Researcher: The target is a MarR family DNA-binding transcriptional regulator from Actinomycetes: MTRTPAGDALTALVLPAFELNGELLAAAHDITAGTGLTPALWQVLGATLDEPRTVSEVARRVGLGLARQSVQRSADVLVERGWAAYVPNPQHRRAKLLTPTEQGRATLLELREAQHAWADAVGAAVGEDVLRRLRSATEEVVAASRAYRQAQSPANRSVSSPDSGSTGPRSPRASR

The starting minibinder is: MIELLERILEQTARNFQRTAESDASKDIVTDDYEATIALLKLPEIWAVAASESKEEAEEAVELVAKYIKIVEEIYKKRMS

Here is the predicted structure of the unmutated complex.
């Protein structure tokens, strides 16, 4: 069973997407170099800049597959080292809010300047129109994959073809 | 394909090395180590799927194993 040309094109995108992710992390390491923050600490601290948040809210916001426990550990390091503080939560007696200290805000401003320099240089090299098309295409791929996966969910799937588990060729394909 | 896979794995290992060389706590380094191992293993599935021969698929698997070892040694040294 061979893929269609569109299926081949999607398959060919997968490894480059991993490389892009790694390059973005490498850039984050360059941006944070010399500050004492790692990219993970930067992400957690930065998620509190616009408003204080609980660790649970930060974990949902950062969205990099970090478990709440990992975000909790990062928050504790940020507080221990003076970049952040826990403050009382008027909405919840036990769940403290994480917020940057003056030191944390100053560090975030420094990182923002470095990030802007990186983004402006790389963005100019690639071009705004290319980047806008890449963003749109990426969103379309994510949405299409989610829709396909949703339709294949056991809760939504028709039982017209029960799972037999057998391989039997469905289309002639050279190998598996 | 093997060249692209190795670029991915090398950058992934180098990114972990940056964390391991930082002032991060041992718990932060351990979190990043676990995430790094996952990032090394996941491309293997897709690289094998893209392989044109059994030999190329085996080369991909061996390359991933090599970089897992590299990252494990960085981690062990940092945690010692």
């Amino acid at each position: 069973m061979t893929r269609t040309p569109a299926g081949d094109a999607l398959t060919a995108l997968v490894l480059p997407a991993f490389e892009l992710n790694g390059e973005l992390l490498a850039a984050a390491h360059d941006i944070t170099a010399g500050t004492g923050l790692t990219p993970a600490l930067w992400q957690v601290l930065g998620a509190t800049l616009d408003e204080p948040r609980t660790v649970s809210e930060v974990a949902r916001r950062v969205g990099l597959g970090l478990a709440r426990q990992s975000v909790q550990r990062s928050a504790d390091v940020l507080v221990e080292r003076g970049w952040a503080a826990y403050v009382p939560n008027p909405q919840h007696r036990r769940a403290k809010l994480l917020t940057p200290t003056e030191q944390g805000r100053a560090t975030l401003l420094e990182l923002r300047e470095a990030q802007h320099a990186w983004a402006d240089a790389v963005g100019a090299a690639v071009g705004e129109d290319v980047l806008r098309r890449l963003r749109s295409a990426t969103e379309e791929v994510v949405a299409a994959s989610r829709a396909y996966r949703q339709a294949q969910s056991p809760a939504n799937r028709s039982v017209s073809s029960p799972d037999s588990g057998s391989t039997g060729p469905r289309s002639p394909r050279a190998s598996r | 394909m093997i060249e692209l896979l190795e670029r991915i794995l090398e950058q992934t290992a180098r990114n972990f090395q940056r964390t391991a060389e930082s002032d991060a706590s041992k718990d932060i380094v351990t979190d990043d180590y676990e995430a790094t191992i996952a990032l090394l293993k996941l491309p293997e599935i897709w690289a094998v799927a893209a392989s044109e021969s059994k030999e190329e698929a085996e080369e991909a698997v061996e390359l991933v194993a090599k970089y897992i070892k590299i990252v494990e040694e960085i981690y062990k040294k940092r945690m010692s």

Where does it sit?

Modeller: Its first helix follows the target from Leu15 to Asp30. Its second meets target Val14 and Phe18, and also the stretch from Ser70 to Val77. Every structure here, and every gain, loss or tie, is computed rather than measured.

Researcher: Binder Asn15 hydrogen-bonds with target Gly22 and His29 and rests against Leu25 and Ala26. Before I order N15L, does it hurt binding?

Modeller: Yes, predicted binding suffers. No reliable pose emerges, but leucine's side chain cannot hydrogen-bond, which may be why.

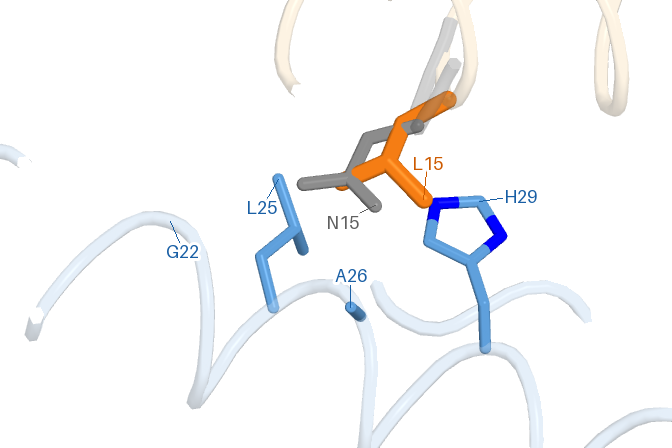
N15L near target Gly22, Leu25, Ala26 and His29, with the old side chain gray, the new orange and target residues blue. Only one of the repeated predictions is pictured each time, with dashes for its possible hydrogen bonds; the text follows the consensus of the predictions, so the two can differ.

Researcher: Is N15D with L42M a weaker or stronger partner? Binder Leu42 contacts target Phe18.

Modeller: Much weaker, the prediction says, again without a trustworthy pose. Aspartate cannot donate asparagine's hydrogen bond, though either edit could be responsible.

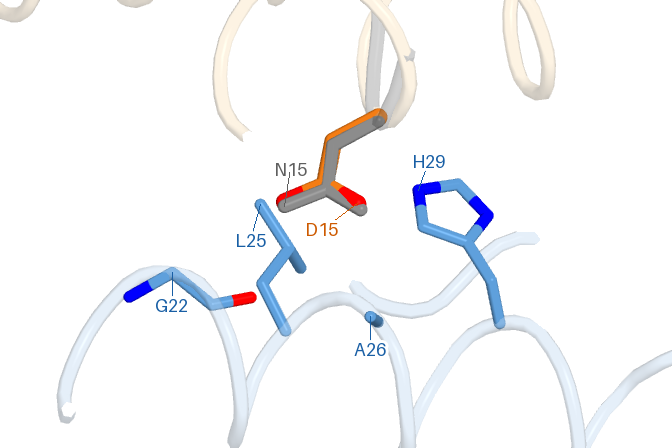
N15D, overlaid on the earlier pose, near target Gly22, Leu25, Ala26 and His29.

Researcher: At those same positions, is N15H with L42I predicted to improve on the baseline?

Modeller: No, a large step backward, with the pose uncertain. Histidine may be too bulky, but isoleucine's share is unknown.

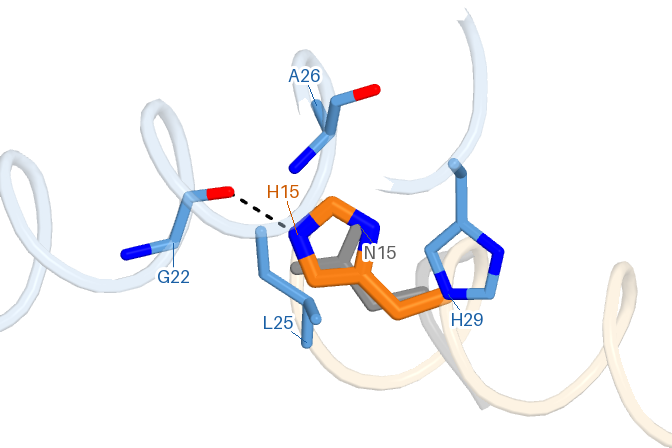
N15H near target Gly22, Leu25, Ala26 and His29.

Researcher: Binder Pro43 touches target Phe18. Assess whether P43I damages binding.

Modeller: It doesn't; predicted binding improves greatly, making this the baseline. Ile43 keeps that contact, binder Leu39 joins it, and binder Ala49's backbone bonds to target Arg3. Removing a proline probably steadies the second helix.

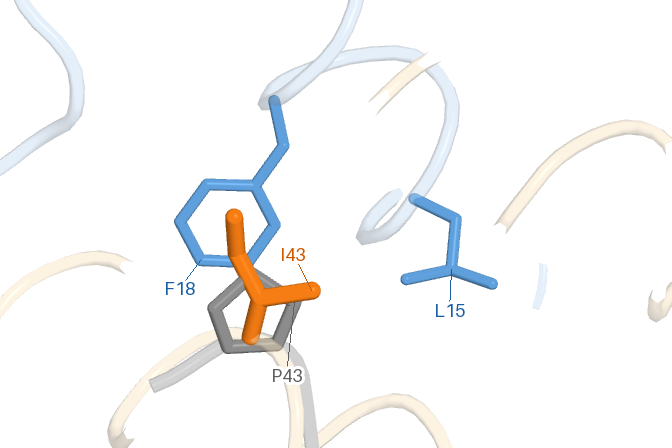
P43I near target Leu15 and Phe18.

Researcher: Binder Arg7 and Asp31 form salt bridges with target Glu19 and Arg73, respectively; Asp31 also hydrogen-bonds to Ser70. Would R7Y with D31H hurt the grip?

Modeller: Yes, it is expected to weaken sharply. Tyr7 merely leans on Glu19, and His31 keeps only Ser70. Losing both charge pairs is the likely cost.

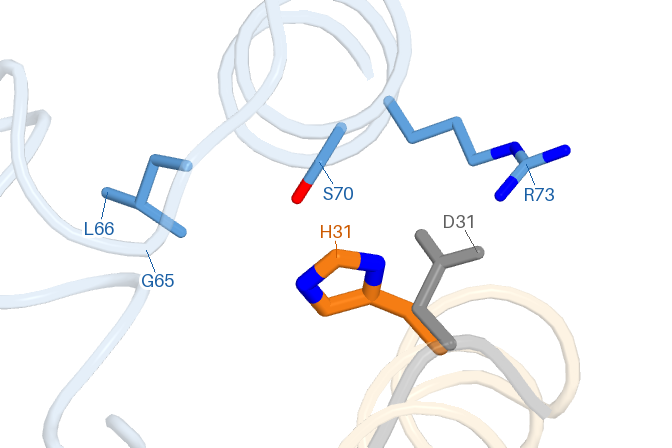
D31H near target Ser70 and Arg73.

Researcher: Binder Ile28 touches target Leu41 and Val77, while binder Lys77 has no lasting contact. Does I28E with K77E hurt?

Modeller: No, the prediction is essentially neutral, and the baseline stays. Glu28 hydrogen-bonds to target Thr38, perhaps offsetting the lost packing. Binder Glu77 remains unengaged.

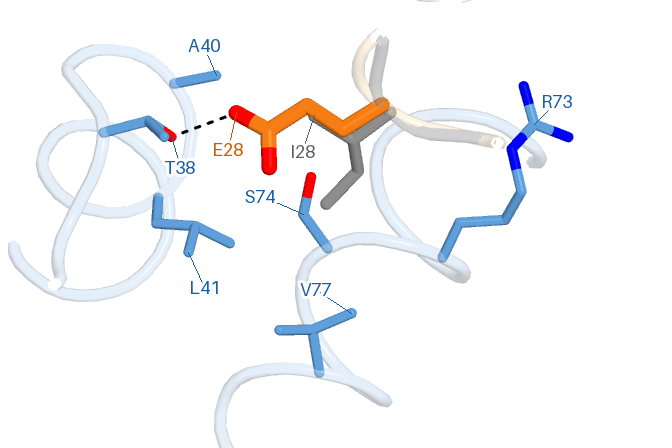
I28E near target Thr38, Leu41 and Val77.

Researcher: Is D31L alone, replacing the partner of target Ser70 and Arg73, weaker or stronger?

Modeller: Weaker, by prediction. Leucine touches both but loses the hydrogen bond and salt bridge, suggesting that charge matters here.

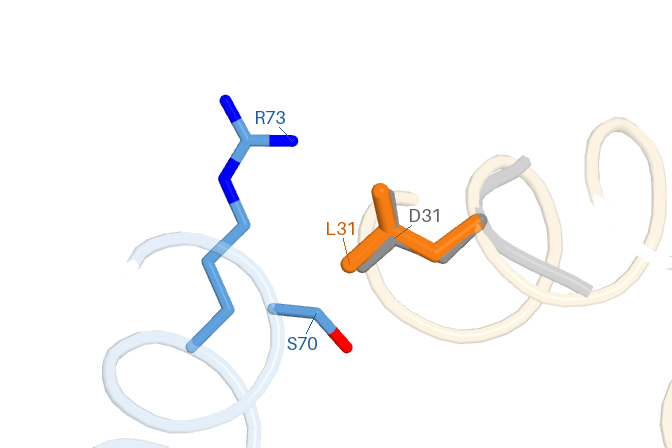
D31L near target Ser70 and Arg73.

Researcher: Is N15S, beside target Gly22 and His29, a predicted improvement?

Modeller: No, a step backward. Serine bonds to His29 and touches Leu25, but seems too short to reach Gly22's backbone. Binder Gln11 also loses its bonds to target Glu23.

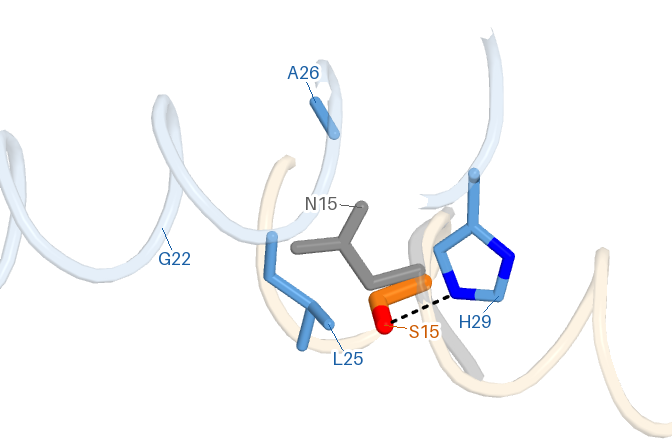
N15S near target Gly22, Leu25, Ala26 and His29.

Researcher: Binder Ile28 meets target Leu41 and Val77, and binder Ala50 grazes target Thr11. Assess whether I28L with A50L does damage.

Modeller: It doesn't; computed binding improves, and both edits join the baseline. Leu28 adds target Arg73, while Leu50 covers Thr11, Val14 and Leu15, although the Arg3 bond goes. Fuller hydrophobic packing probably helps, but the credit cannot be divided.

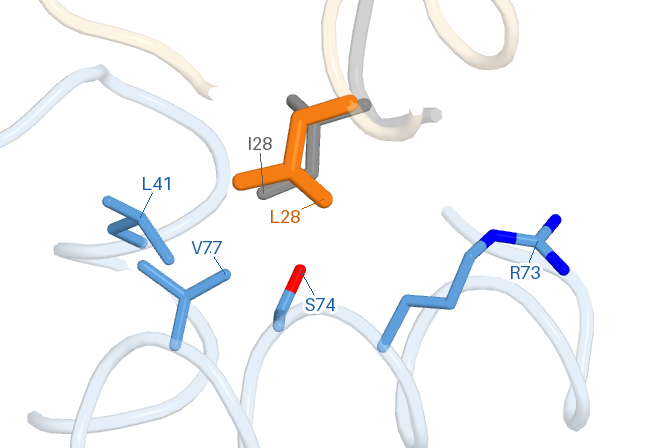
I28L near target Leu41, Arg73 and Val77.

Researcher: Would D31M, at the contact with target Ser70 and Arg73, hurt the grip?

Modeller: Yes, the predicted loss is large. Methionine touches both yet, like histidine and leucine, makes no salt bridge. The contacts don't explain why it costs more than leucine.

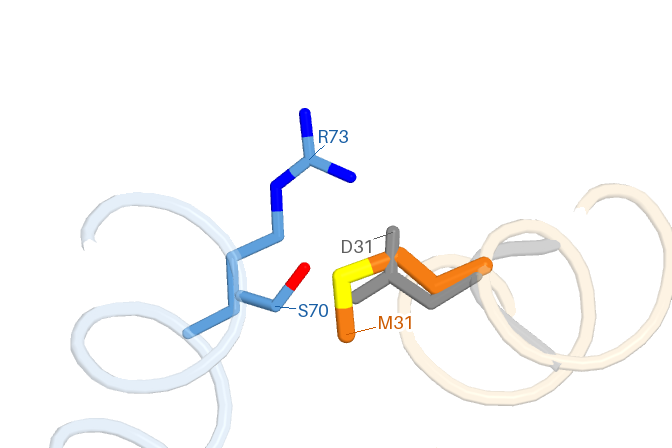
D31M near target Ser70 and Arg73.

Researcher: Binder Met1 rests on target Leu15, and binder Leu42 on target Phe18. Does M1I with L42W hurt?

Modeller: Yes, modelled binding suffers badly. Ile1 only brushes Leu15, and Trp42 still meets Phe18. Thinner packing at the tip or crowding by tryptophan could be responsible.

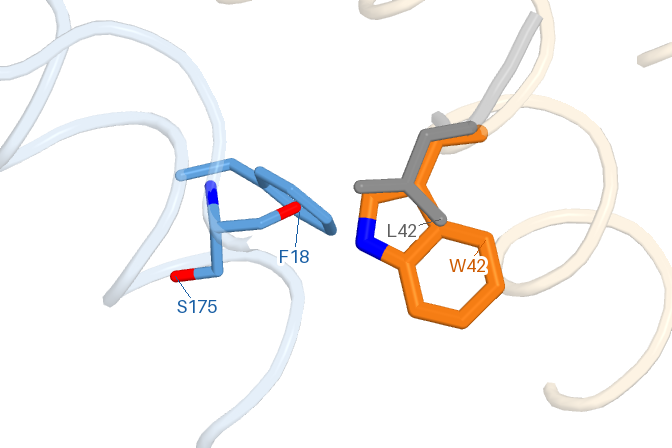
L42W near target Phe18 and Ser175.

Researcher: Is M1F with L28E weaker or stronger? Binder Met1 touches target Leu15; Leu28 touches target Leu41, Arg73 and Val77.

Modeller: Weaker, it appears from the prediction. Phe1 keeps Leu15. Glu28 bonds to Thr38 but leaves Arg73 and Val77. Glutamate's earlier mutant tied with isoleucine, so leucine may have more to lose, though the accompanying edits differ.

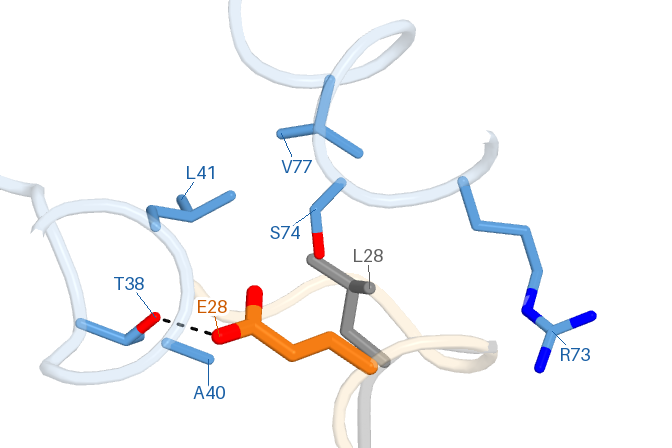
L28E near target Thr38, Leu41, Arg73 and Val77.

Researcher: Binder Thr19 skims target His29, and binder Trp46 covers target Val14 and Phe18. Is T19I with W46F a predicted improvement?

Modeller: No, a step backward. Ile19 reaches target His29 and Thr38, and Phe46 keeps both partners. The smaller ring may bury less, but binder Asn15 also loses a bond to target Ala26, and Leu28 leaves Leu41.

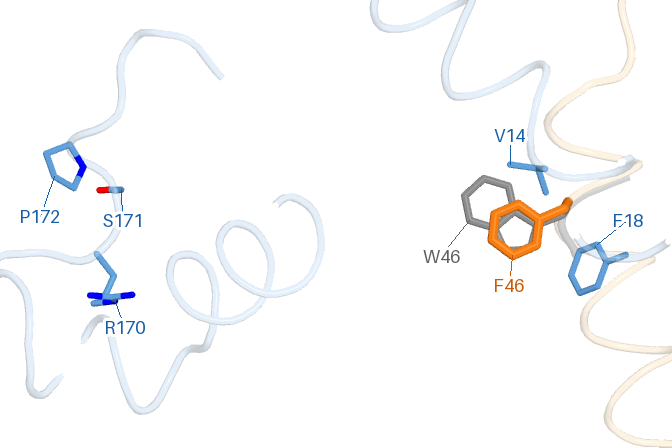
W46F near target Val14 and Phe18.

Researcher: Binder Glu34 has no stable contact; Leu50 covers target Thr11, Val14 and Leu15. Assess whether E34N with L50D does damage.

Modeller: It does; predicted binding falls steeply. Asn34 stays unengaged, and Asp50 only grazes the target. A charge probably suits this hydrophobic patch poorly.

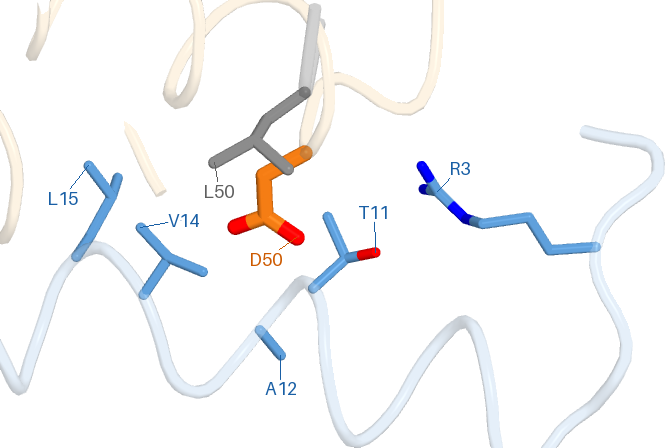
L50D near target Thr11, Val14 and Leu15.

Researcher: Binder Leu28 sits among target Leu41, Arg73 and Val77, while Ala49 holds no regular contact. Would L28F with A49L hurt the grip?

Modeller: Yes, it is predicted to weaken greatly. Phe28 trades those partners for target Ala40, and Leu49 finds none. The ring may not fit leucine's niche.

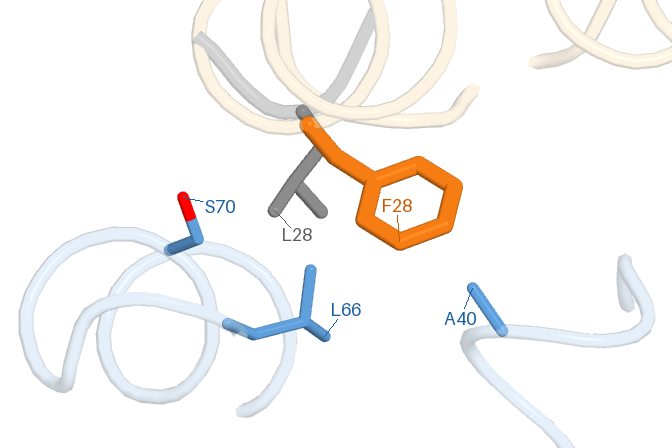
L28F, with the old binder overlaid on the new pose, near target Ala40, Leu66 and Ser70.

Researcher: In the binder's loop, Asp23's backbone bonds to target Arg81, and Ser25 brushes target Val77 and Arg81. Does D23F with S25P hurt?

Modeller: No, the pair is predicted to help and enters the baseline. Phe23 keeps the backbone bond, and Pro25 settles against Val77 and Arg81. Proline may also stiffen the loop, though neither edit appears alone.

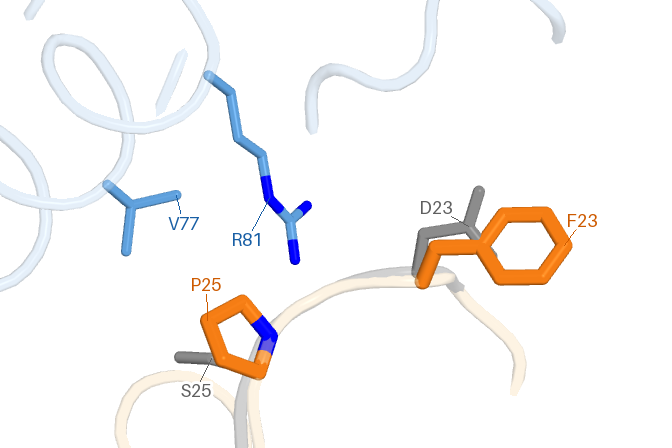
S25P and D23F near target Val77 and Arg81.

Researcher: Binder Leu28 now touches target Leu41, Arg73, Ser74 and Val77; Ile43 touches target Phe18. Is L28Y with I43T weaker or stronger?

Modeller: Far weaker in the prediction, and the pose moves. Tyr28 turns to target Ala40, as phenylalanine does. Thr43 keeps Phe18, but binder Leu39 loses it, and the Arg81 bond breaks. An oversized ring and a less hydrophobic position 43 could both contribute.

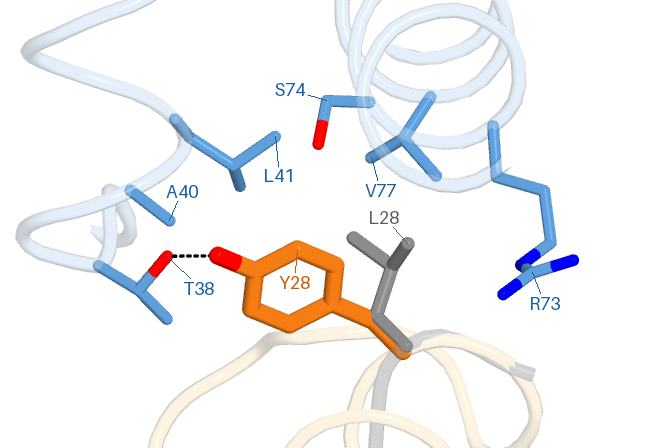
L28Y near target Ala40, Leu41, Arg73, Ser74 and Val77.

Researcher: Binder Gln11 lies against target Gly22. Is Q11I a predicted improvement?

Modeller: No, roughly equal, so the baseline stays. Isoleucine adds target Glu23 and Ala26, but extra contact need not bring a gain.

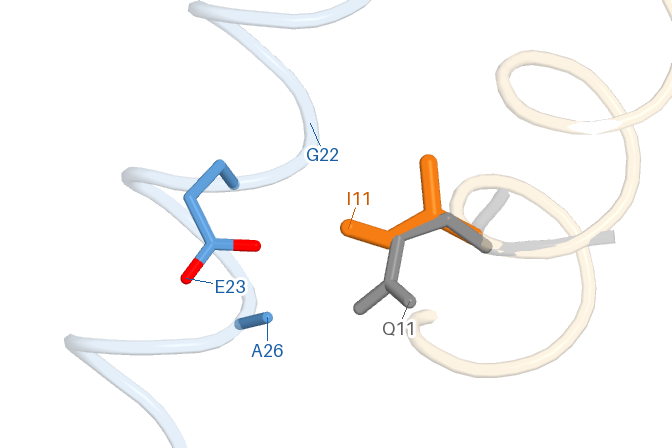
Q11I near target Gly22, Glu23 and Ala26.

Researcher: Which design comes out best?

Modeller: The one carrying D23F, S25P, I28L, P43I and A50L, with a confidently modelled interface and predicted binding far above the start: MIELLERILEQTARNFQRTAESFAPKDLVTDDYEATIALLKLIEIWAVALSESKEEAEEAVELVAKYIKIVEEIYKKRMS

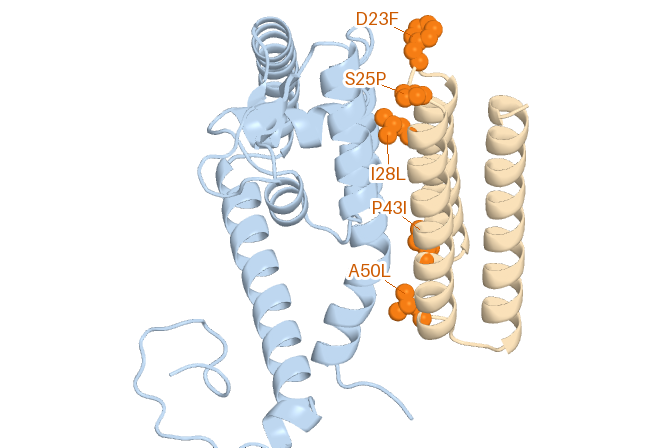
The final complex, target pale blue and binder pale orange, with changed side chains as orange spheres.

Researcher: What does this target want from a binder?

Modeller: The predictions favor hydrophobic cover from Thr11 to Phe18 on the target, supplied by binder Leu39, Leu42, Ile43, Trp46 and Leu50, alongside Met1, Leu4 and Ile8. They favor leucine at binder position 28, between target Leu41 and Val77, and the loop carrying Phe23 and Pro25 near target Arg81.

They also favor specific polar partners: binder Asn15 for target Gly22 and His29, and binder Asp31 for target Arg73. Binder Arg7 and Arg18 pair with target Glu19 and Asp30, though neither is varied alone. Binder position 11 accepts glutamine or isoleucine.

They argue against replacing Asn15 or Asp31, or keeping proline at 43. On the evidence of paired edits only, they also discourage aromatic rings at 28, aspartate at 50 and substitutions for Leu42.